Reading a minibinder interface on ribonuclease VapC

A lone tyrosine, the only aromatic residue in the contact site, lay among the helices of the target, ribonuclease VapC. The rest of the site combined nonpolar side chains, including methionine, proline and leucine, with acidic aspartates and glutamate. A 65-residue minibinder was modelled against this surface and altered by swaps, and each mutant was compared with the incumbent, the best design up to that point. All structures and effects here were computed rather than measured, with each outcome resting on how a structure prediction model rated the interface.

Target sequence: MIRYLIDTSAYVHLVTHPDDMVGWDAEIETGAIGISEATRTEILFSANGPADRDDIESDLSALFGLVRIPKDAWRWVENAQYKLTQKGRHRAAGPLDLLVCATAVHHGLTVLHRDNDFATVARVIKEVHQRDVRRIEED

Starting binder: ERRDEIETIEYIIAFLEYIKVILARKIANAPSGNDPQTARYRRQIAKSSRRIERLEAILKELQRQ

Modelled complex:
């Protein structure tokens, strides 16, 4: 059962810090970490040609389950952006970050990240749940 | 620069070794060893091994310079 939705920042952190992946072994093995189309597309954007793209796709499929962006995601994103603006925090998260949040909220998932902006969003928008990928033990 | 490239390649090799371990565990935990999913995992392991070999060759060349 998927419990987390990984953001690009957490993925990049894990690839560049292999020792931190060990703390997520159980979640990765049981398929508890999902990835949205928004995050998948963002990661694949960085590919250096068709072979590199195929390699990245293979890696993502080994680690994460696909989580669909909900039909009404953009309405949620617009409302979220409005709420952030009312609190003077409109620059805290770009549209792709908010789309990740919309997807996580819709599916009841926790955003897994390495980007404090998600913590800022969650303080304003209480239905957003987030966890820093470096904080393997949450107590 | 060259140190940064070496470090990046070392990270990627470690990441690919992790992928192989995860895939091997998924194969070991599969209810049947003959299903199409397990065959896919084995192909992914072989592909990761080939990527590691190519990266190790690049790493060796960078370390000579």
């Amino acid at each position: 059962m998927i419990r987390y939705l990984i953001d690009t920042s957490a993925y990049v952190h894990l690839v560049t810090h292999p020792d931190d992946m060990v703390g997520w072994d159980a979640e990765i093995e049981t398929g508890a970490i999902g990835i949205s189309e928004a995050t998948r597309t963002e990661i694949l954007f960085s590919a250096n040609g068709p072979a590199d793209r195929d390699d990245i796709e293979s890696d993502l499929s080994a680690l994460f389950g696909l989580v669909r962006i909900p039909k009404d995601a953009w309405r949620w994103v617009e409302n979220a952006q409005y709420k952030l603006t009312q609190k003077g925090r409109h620059r805290a998260a770009g549209p792709l970050d908010l789309l990740v949040c919309a997807t996580a909220v819709h599916h009841g998932l926790t955003v897994l990240h390495r980007d404090n902006d998600f913590a800022t969003v969650a303080r304003v928008i209480k239905e957003v749940h987030q966890r820093d990928v470096r904080r393997i033990e949450e107590d | 620069e060259r140190r940064d490239e070496i470090e990046t390649i070392e990270y990627i090799i470690a990441f690919l070794e992790y992928i192989k371990v995860i895939l091997a565990r998924k194969i070991a935990n599969a209810p049947s060893g003959n299903d199409p999913q397990t065959a896919r995992y084995r192909r992914q392991i072989a592909k990761s091994s080939r990527r590691i070999e190519r990266l190790e060759a690049i790493l060796k060349e960078l370390q000579r310079q």

At the start, the binder's first helix covered the nonpolar patch. Its F15 nestled among target Y11, V15, M21, D59 and L63, while binder Y18, I19, I22 and L23 lay against neighbouring surface. Binder R25 formed salt bridges with target D25 and E29. The second helix made mostly polar contacts: binder Q44 hydrogen-bonded to target S58 and S61, and binder K47 and R51 paired with target aspartates.

The first mutant, R51→H in the second helix, was expected to reduce affinity sharply. The arginine had rested against target D55 and formed salt bridges with both D55 and D59. With histidine there, the binder could not be placed with confidence. Histidine is shorter and mostly uncharged at neutral pH, so it probably could not replace arginine's pairing with these acids.

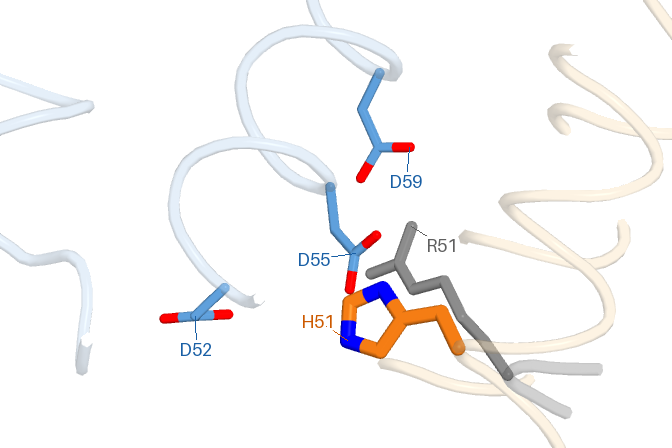
Binder R51→H near target D52, D55 and D59, with the old side chain in gray, the new one in orange and target residues in blue. The close-ups each come from a single predicted structure, whose polar contacts are dashed; only those that persist from model to model count as bonds in the text.

The double swap K47→Y / R51→Y was predicted to be very harmful. Both original side chains had formed salt bridges with target D55, and the mutant had no reliable pose. Tyrosine can donate a hydrogen bond but carries no positive charge, which plausibly made it a poor partner for this acidic stretch. The share of each swap could not be separated.

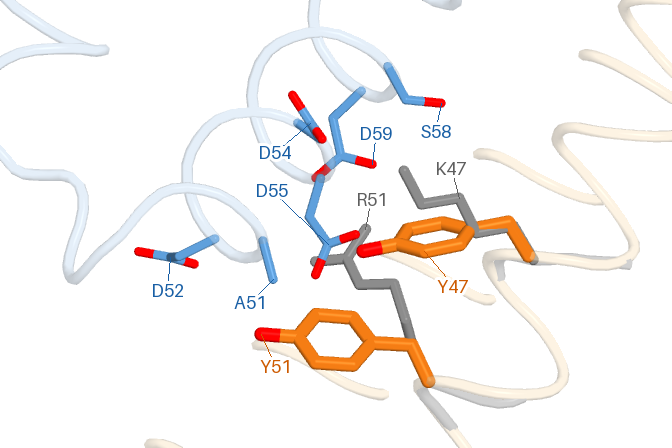
Binder K47→Y / R51→Y, laid onto the earlier design's pose, near target D54, D55, S58 and D59.

In the binder's first helix, Y11→N was expected to enhance affinity. The tyrosine had simply leaned on target T16. Asparagine kept that contact, added a hydrogen bond to the T16 backbone and also met target P18. Elsewhere, binder K47 gained a hydrogen bond to the backbone of target D54. A compact amide seemed to suit the accessible backbone better than a large ring did. This mutant became the incumbent.

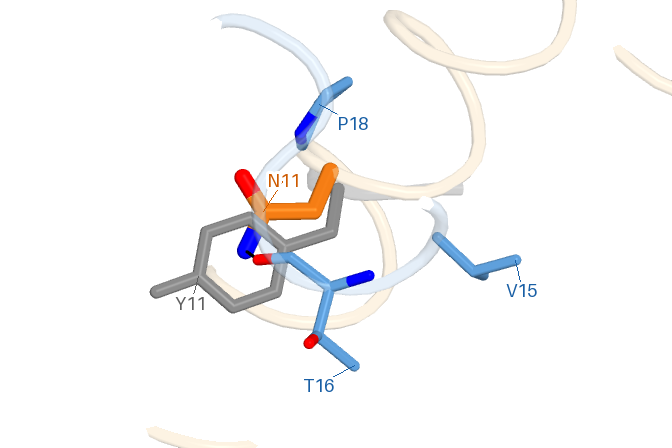
Binder Y11→N beside target V15, T16 and P18.

One turn along that helix, A14→R was predicted to be harmless, though no improvement. Arginine lay against target P18 just as alanine had, so its length and charge found no new partner. Binder K26 and K47 lost their hydrogen bonds to the backbones of target A62 and D54, respectively, with little apparent net cost. The incumbent kept its alanine.

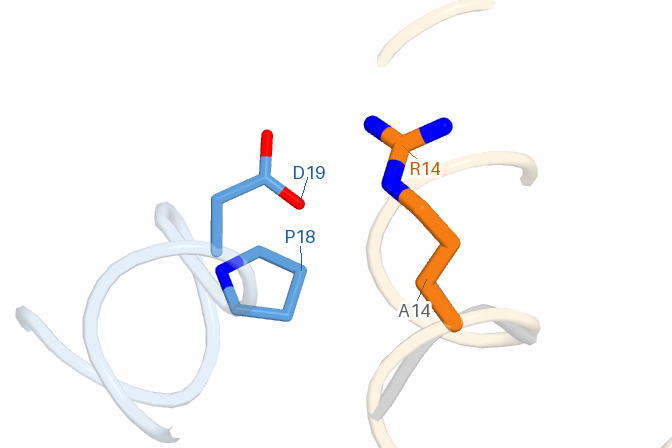
Binder A14→R beside target P18 and D19.

With R54→H in the second helix, predicted affinity stayed about the same. This arginine had only grazed target D55, and histidine made no lasting contact with the target. The contrast with binder R51 suggested that an arginine's value depended on whether it actually paired with an acid. The swap was not kept.

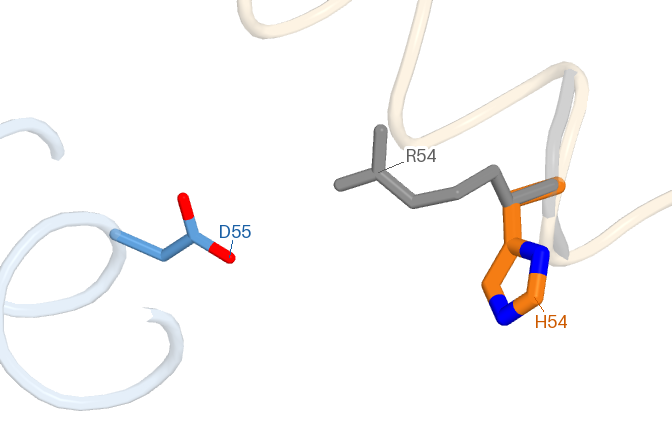
Binder R54→H near target D55.

The first-helix swap I19→F was expected to reduce affinity greatly. In the incumbent, isoleucine sat against target L63, whereas the mutant could not be positioned reliably. Both side chains are hydrophobic, so greasiness alone was evidently not enough. The rigid ring may have been too large for the space, although no trustworthy structure was available to show a clash.

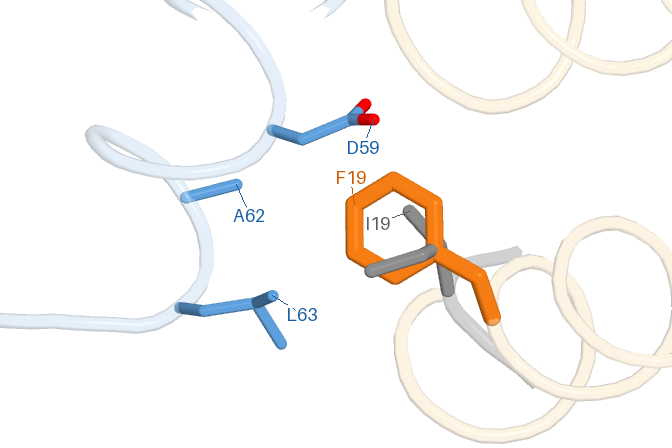
Binder I19→F with target D59, A62 and L63.

The mutant I22→V / R51→I, with a swap in each helix, was predicted to be harmful. Binder residue 22 traded its contact with target I28 for one with A62. Isoleucine at binder position 51 merely brushed target D55, and the salt bridges to D55 and D59 disappeared. Among other shifts, binder F15 lost touch with target Y11, and binder Q44 lost its hydrogen bond to target S61. Lost charge pairing was again a likely contributor, but the valine was not tested alone, and the contacts did not explain why this setback was milder than that of R51→H.

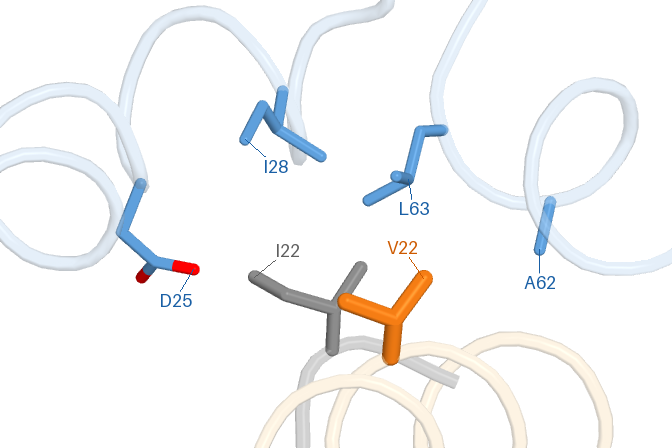
Binder I22→V with target D25, I28, A62 and L63.

For F15→H / K47→A, the prediction was a large loss of affinity. Binder F15 had occupied the middle of the nonpolar patch, and K47 had engaged target D55 and the backbone of D54. No dependable arrangement emerged for the mutant. A polar ring among hydrophobic neighbours could have been costly, as could the removal of a salt bridge.

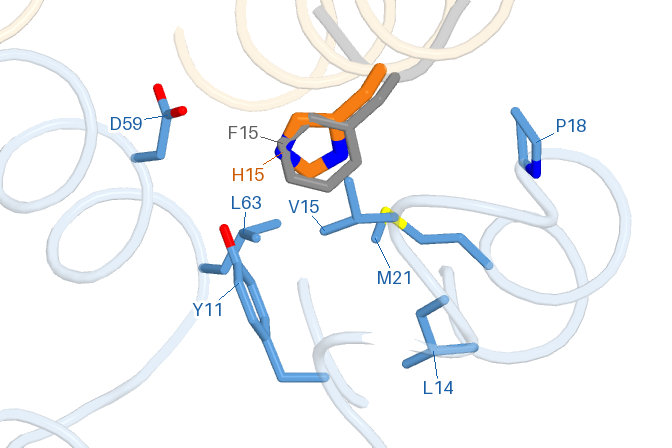
Binder F15→H among target Y11, V15, M21, D59 and L63.

On its own, I19→D was predicted to be severely harmful. The isoleucine that had met target L63 was gone, and the binder's placement became uncertain. Aspartate offers little nonpolar surface to a leucine, and it would probably have brought a negative charge close to target D59.

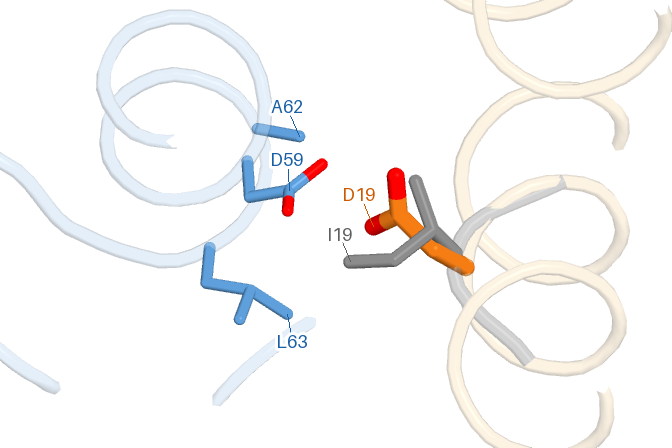
Binder I19→D, laid onto the earlier design's pose, with target D59, A62 and L63.

Together, the first-helix swaps F15→W / K26→P were expected to reduce affinity steeply. They replaced the phenylalanine in the nonpolar patch and a lysine that had hydrogen-bonded to the backbone of target A62. The resulting complex was too uncertain for its contacts to be read. Tryptophan might have overfilled the patch, while proline, which lacks a backbone amide hydrogen, might have disrupted the helix.

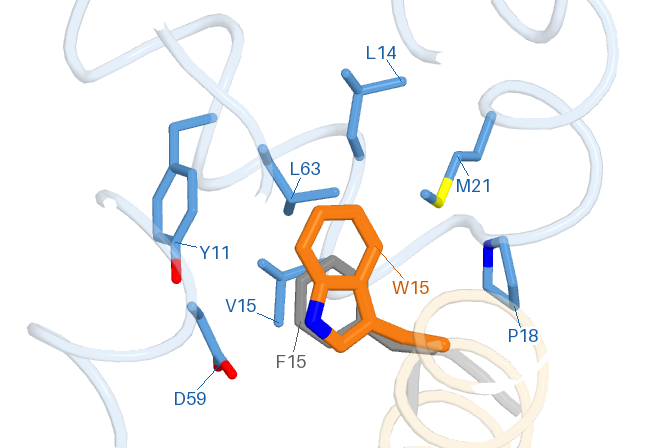
Binder F15→W among target Y11, V15, M21, D59 and L63.

The pair Y18→N / R50→G was predicted to be helpful. Binder Y18 had lain across target M21, D25 and I28, hydrogen-bonding to D25 and the M21 backbone. Asparagine stayed against M21 and bonded to the backbone of target P18 instead, while binder F15 lost its contact with target D59. Binder position 50, in the second helix, had no steady partner on the target before or after. As at binder position 11, a small amide had found the target backbone, but the contacts alone did not explain the gain, and an indirect effect of the glycine remained possible. Both swaps passed into the new incumbent.

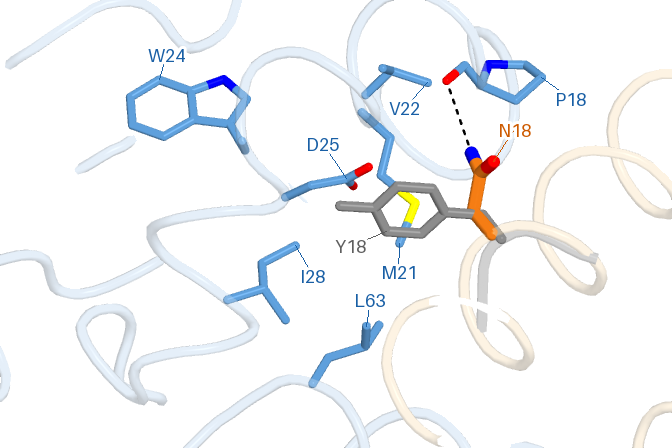
Binder Y18→N with target P18, M21, D25 and I28.

Near the end of the first helix, N29→K was expected to leave affinity essentially unchanged. A hydrogen bond to target E29 became a salt bridge with the same residue. At the rim of an interface, water competes for charged groups, which may be why the new pairing brought no advantage. The incumbent stood.

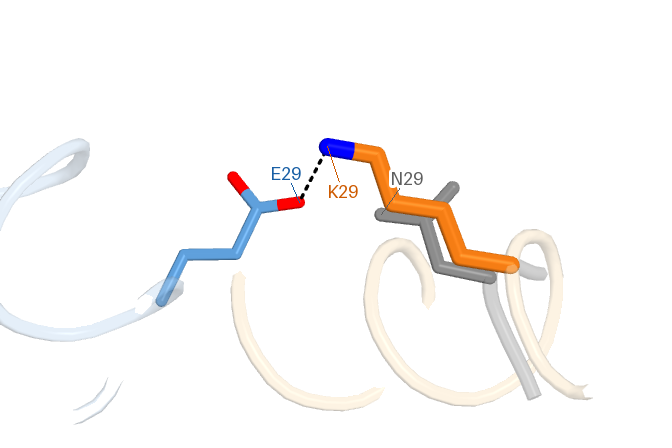
Binder N29→K opposite target E29.

At the same position, N29→M was predicted to be harmless. Methionine gave up the hydrogen bond and only skimmed target E29, which gained a contact with binder I22 and a salt bridge with binder R25. Those neighbours may have compensated, or the original bond may have been worth little. Asparagine was retained.

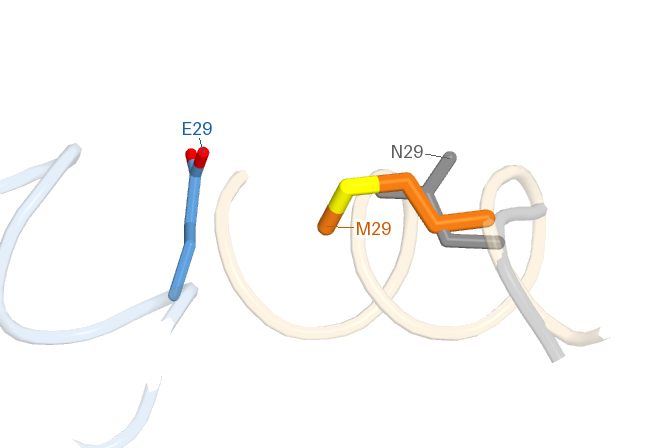
Binder N29→M opposite target E29.

The combination N11→M / I19→V was expected to reduce affinity. Methionine still touched target T16 and P18, but its side chain could not donate the hydrogen bond to the T16 backbone. Valine, one carbon smaller than isoleucine, still met target L63 but no longer reached D59, as the incumbent's isoleucine did. Either loss, or both, could have accounted for the decline.

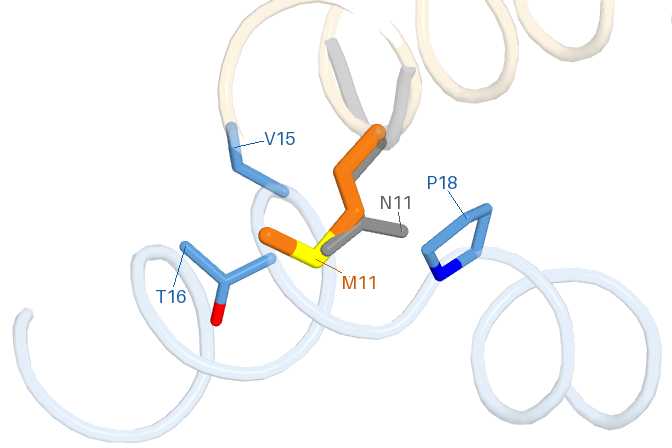
Binder N11→M beside target V15, T16 and P18.

The single swap A14→I came out neutral for predicted affinity. Isoleucine took over alanine's contact with target P18, and binder F15 picked up a contact with target L14. Since alanine, arginine and isoleucine all fared alike, this position appeared to have spare room without rewarding a side chain for filling it. The incumbent was unchanged.

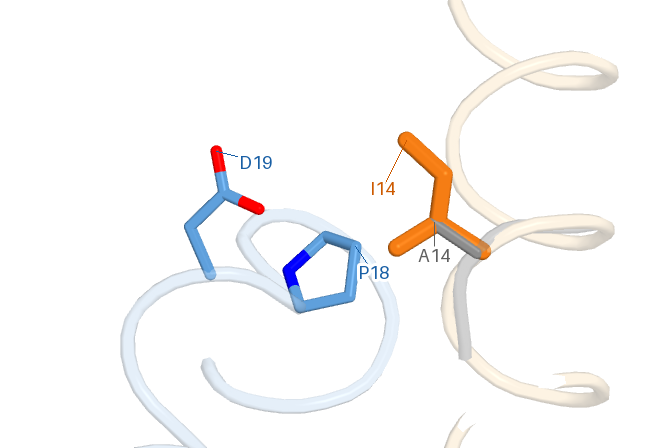
Binder A14→I beside target P18 and D19.

The mutant N11→T / I19→K was predicted to be strongly harmful. Threonine remained against target T16 and P18 without the backbone hydrogen bond. Lysine kept contact with target L63 and formed a salt bridge with D59. Around them, binder F15 lost target Y11 and gained D59, while binder N18 left target P18 and M21 to bond with D25. The new salt bridge thus accompanied what looked like a poorer seating of the first helix, although neither swap could be blamed alone.

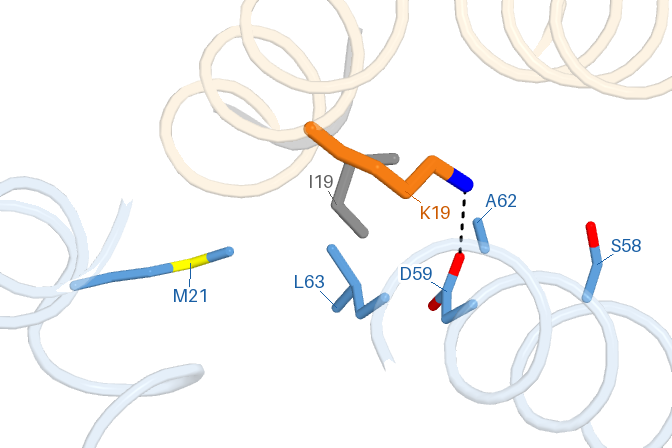
Binder I19→K with target M21, S58, D59, A62 and L63.

With F15→L / N29→Q, affinity was expected to fall. Leucine held on to target V15 and M21 but did not reach target Y11 or L63, and glutamine lost the hydrogen bond to target E29. Binder N18 again abandoned target P18 and M21 for D25, and binder R25 lost its salt bridge to that aspartate. Because binder position 29 had tolerated other swaps, the missing aromatic ring was the likelier cause, though it was not isolated.

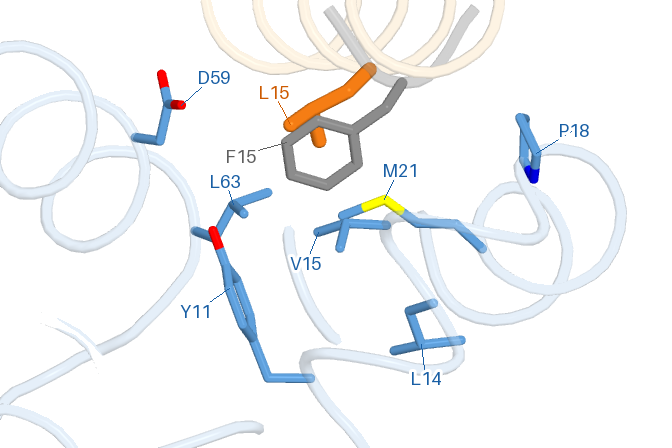
Binder F15→L among target Y11, V15, M21 and L63.

The best design overall therefore carried Y11→N / Y18→N / R50→G. Its interface was modelled with confidence, and its predicted binding was far better than that of the starting design.

Final binder: ERRDEIETIENIIAFLENIKVILARKIANAPSGNDPQTARYRRQIAKSSGRIERLEAILKELQRQ

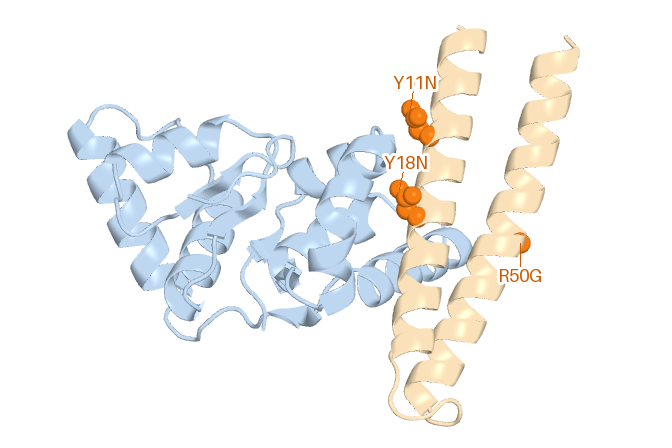
The whole final complex, with the target in pale blue, the binder in pale orange and the side chains that differ from the start as orange spheres.

Against this face of VapC, the predictions favored a closely fitted hydrophobic centre on the binder's first helix. Phenylalanine at binder position 15 spanned target Y11, V15, M21 and L63, and every mutant that replaced it fared worse, though each also carried another swap. Isoleucine was preferred at binder position 19, against target D59 and L63. An aromatic ring or an acid there was very harmful in the predictions, and the double mutants with valine or lysine also lost ground.

Around that centre, the predictions favored well-placed polar side chains. Asparagine at binder position 11 reached the target backbone, as did asparagine at 18, whose benefit was seen only together with glycine at 50. On the second helix, they favored arginine at binder position 51, facing target D55 and D59, and less certainly lysine at 47. Binder positions 14, 29 and 54 tolerated the swaps tried without gaining from them. The changes to avoid were removing the positive charges paired with the target's aspartates, altering the size or polarity of binder F15 and I19, and, on general chemical grounds, putting proline within the contact helix.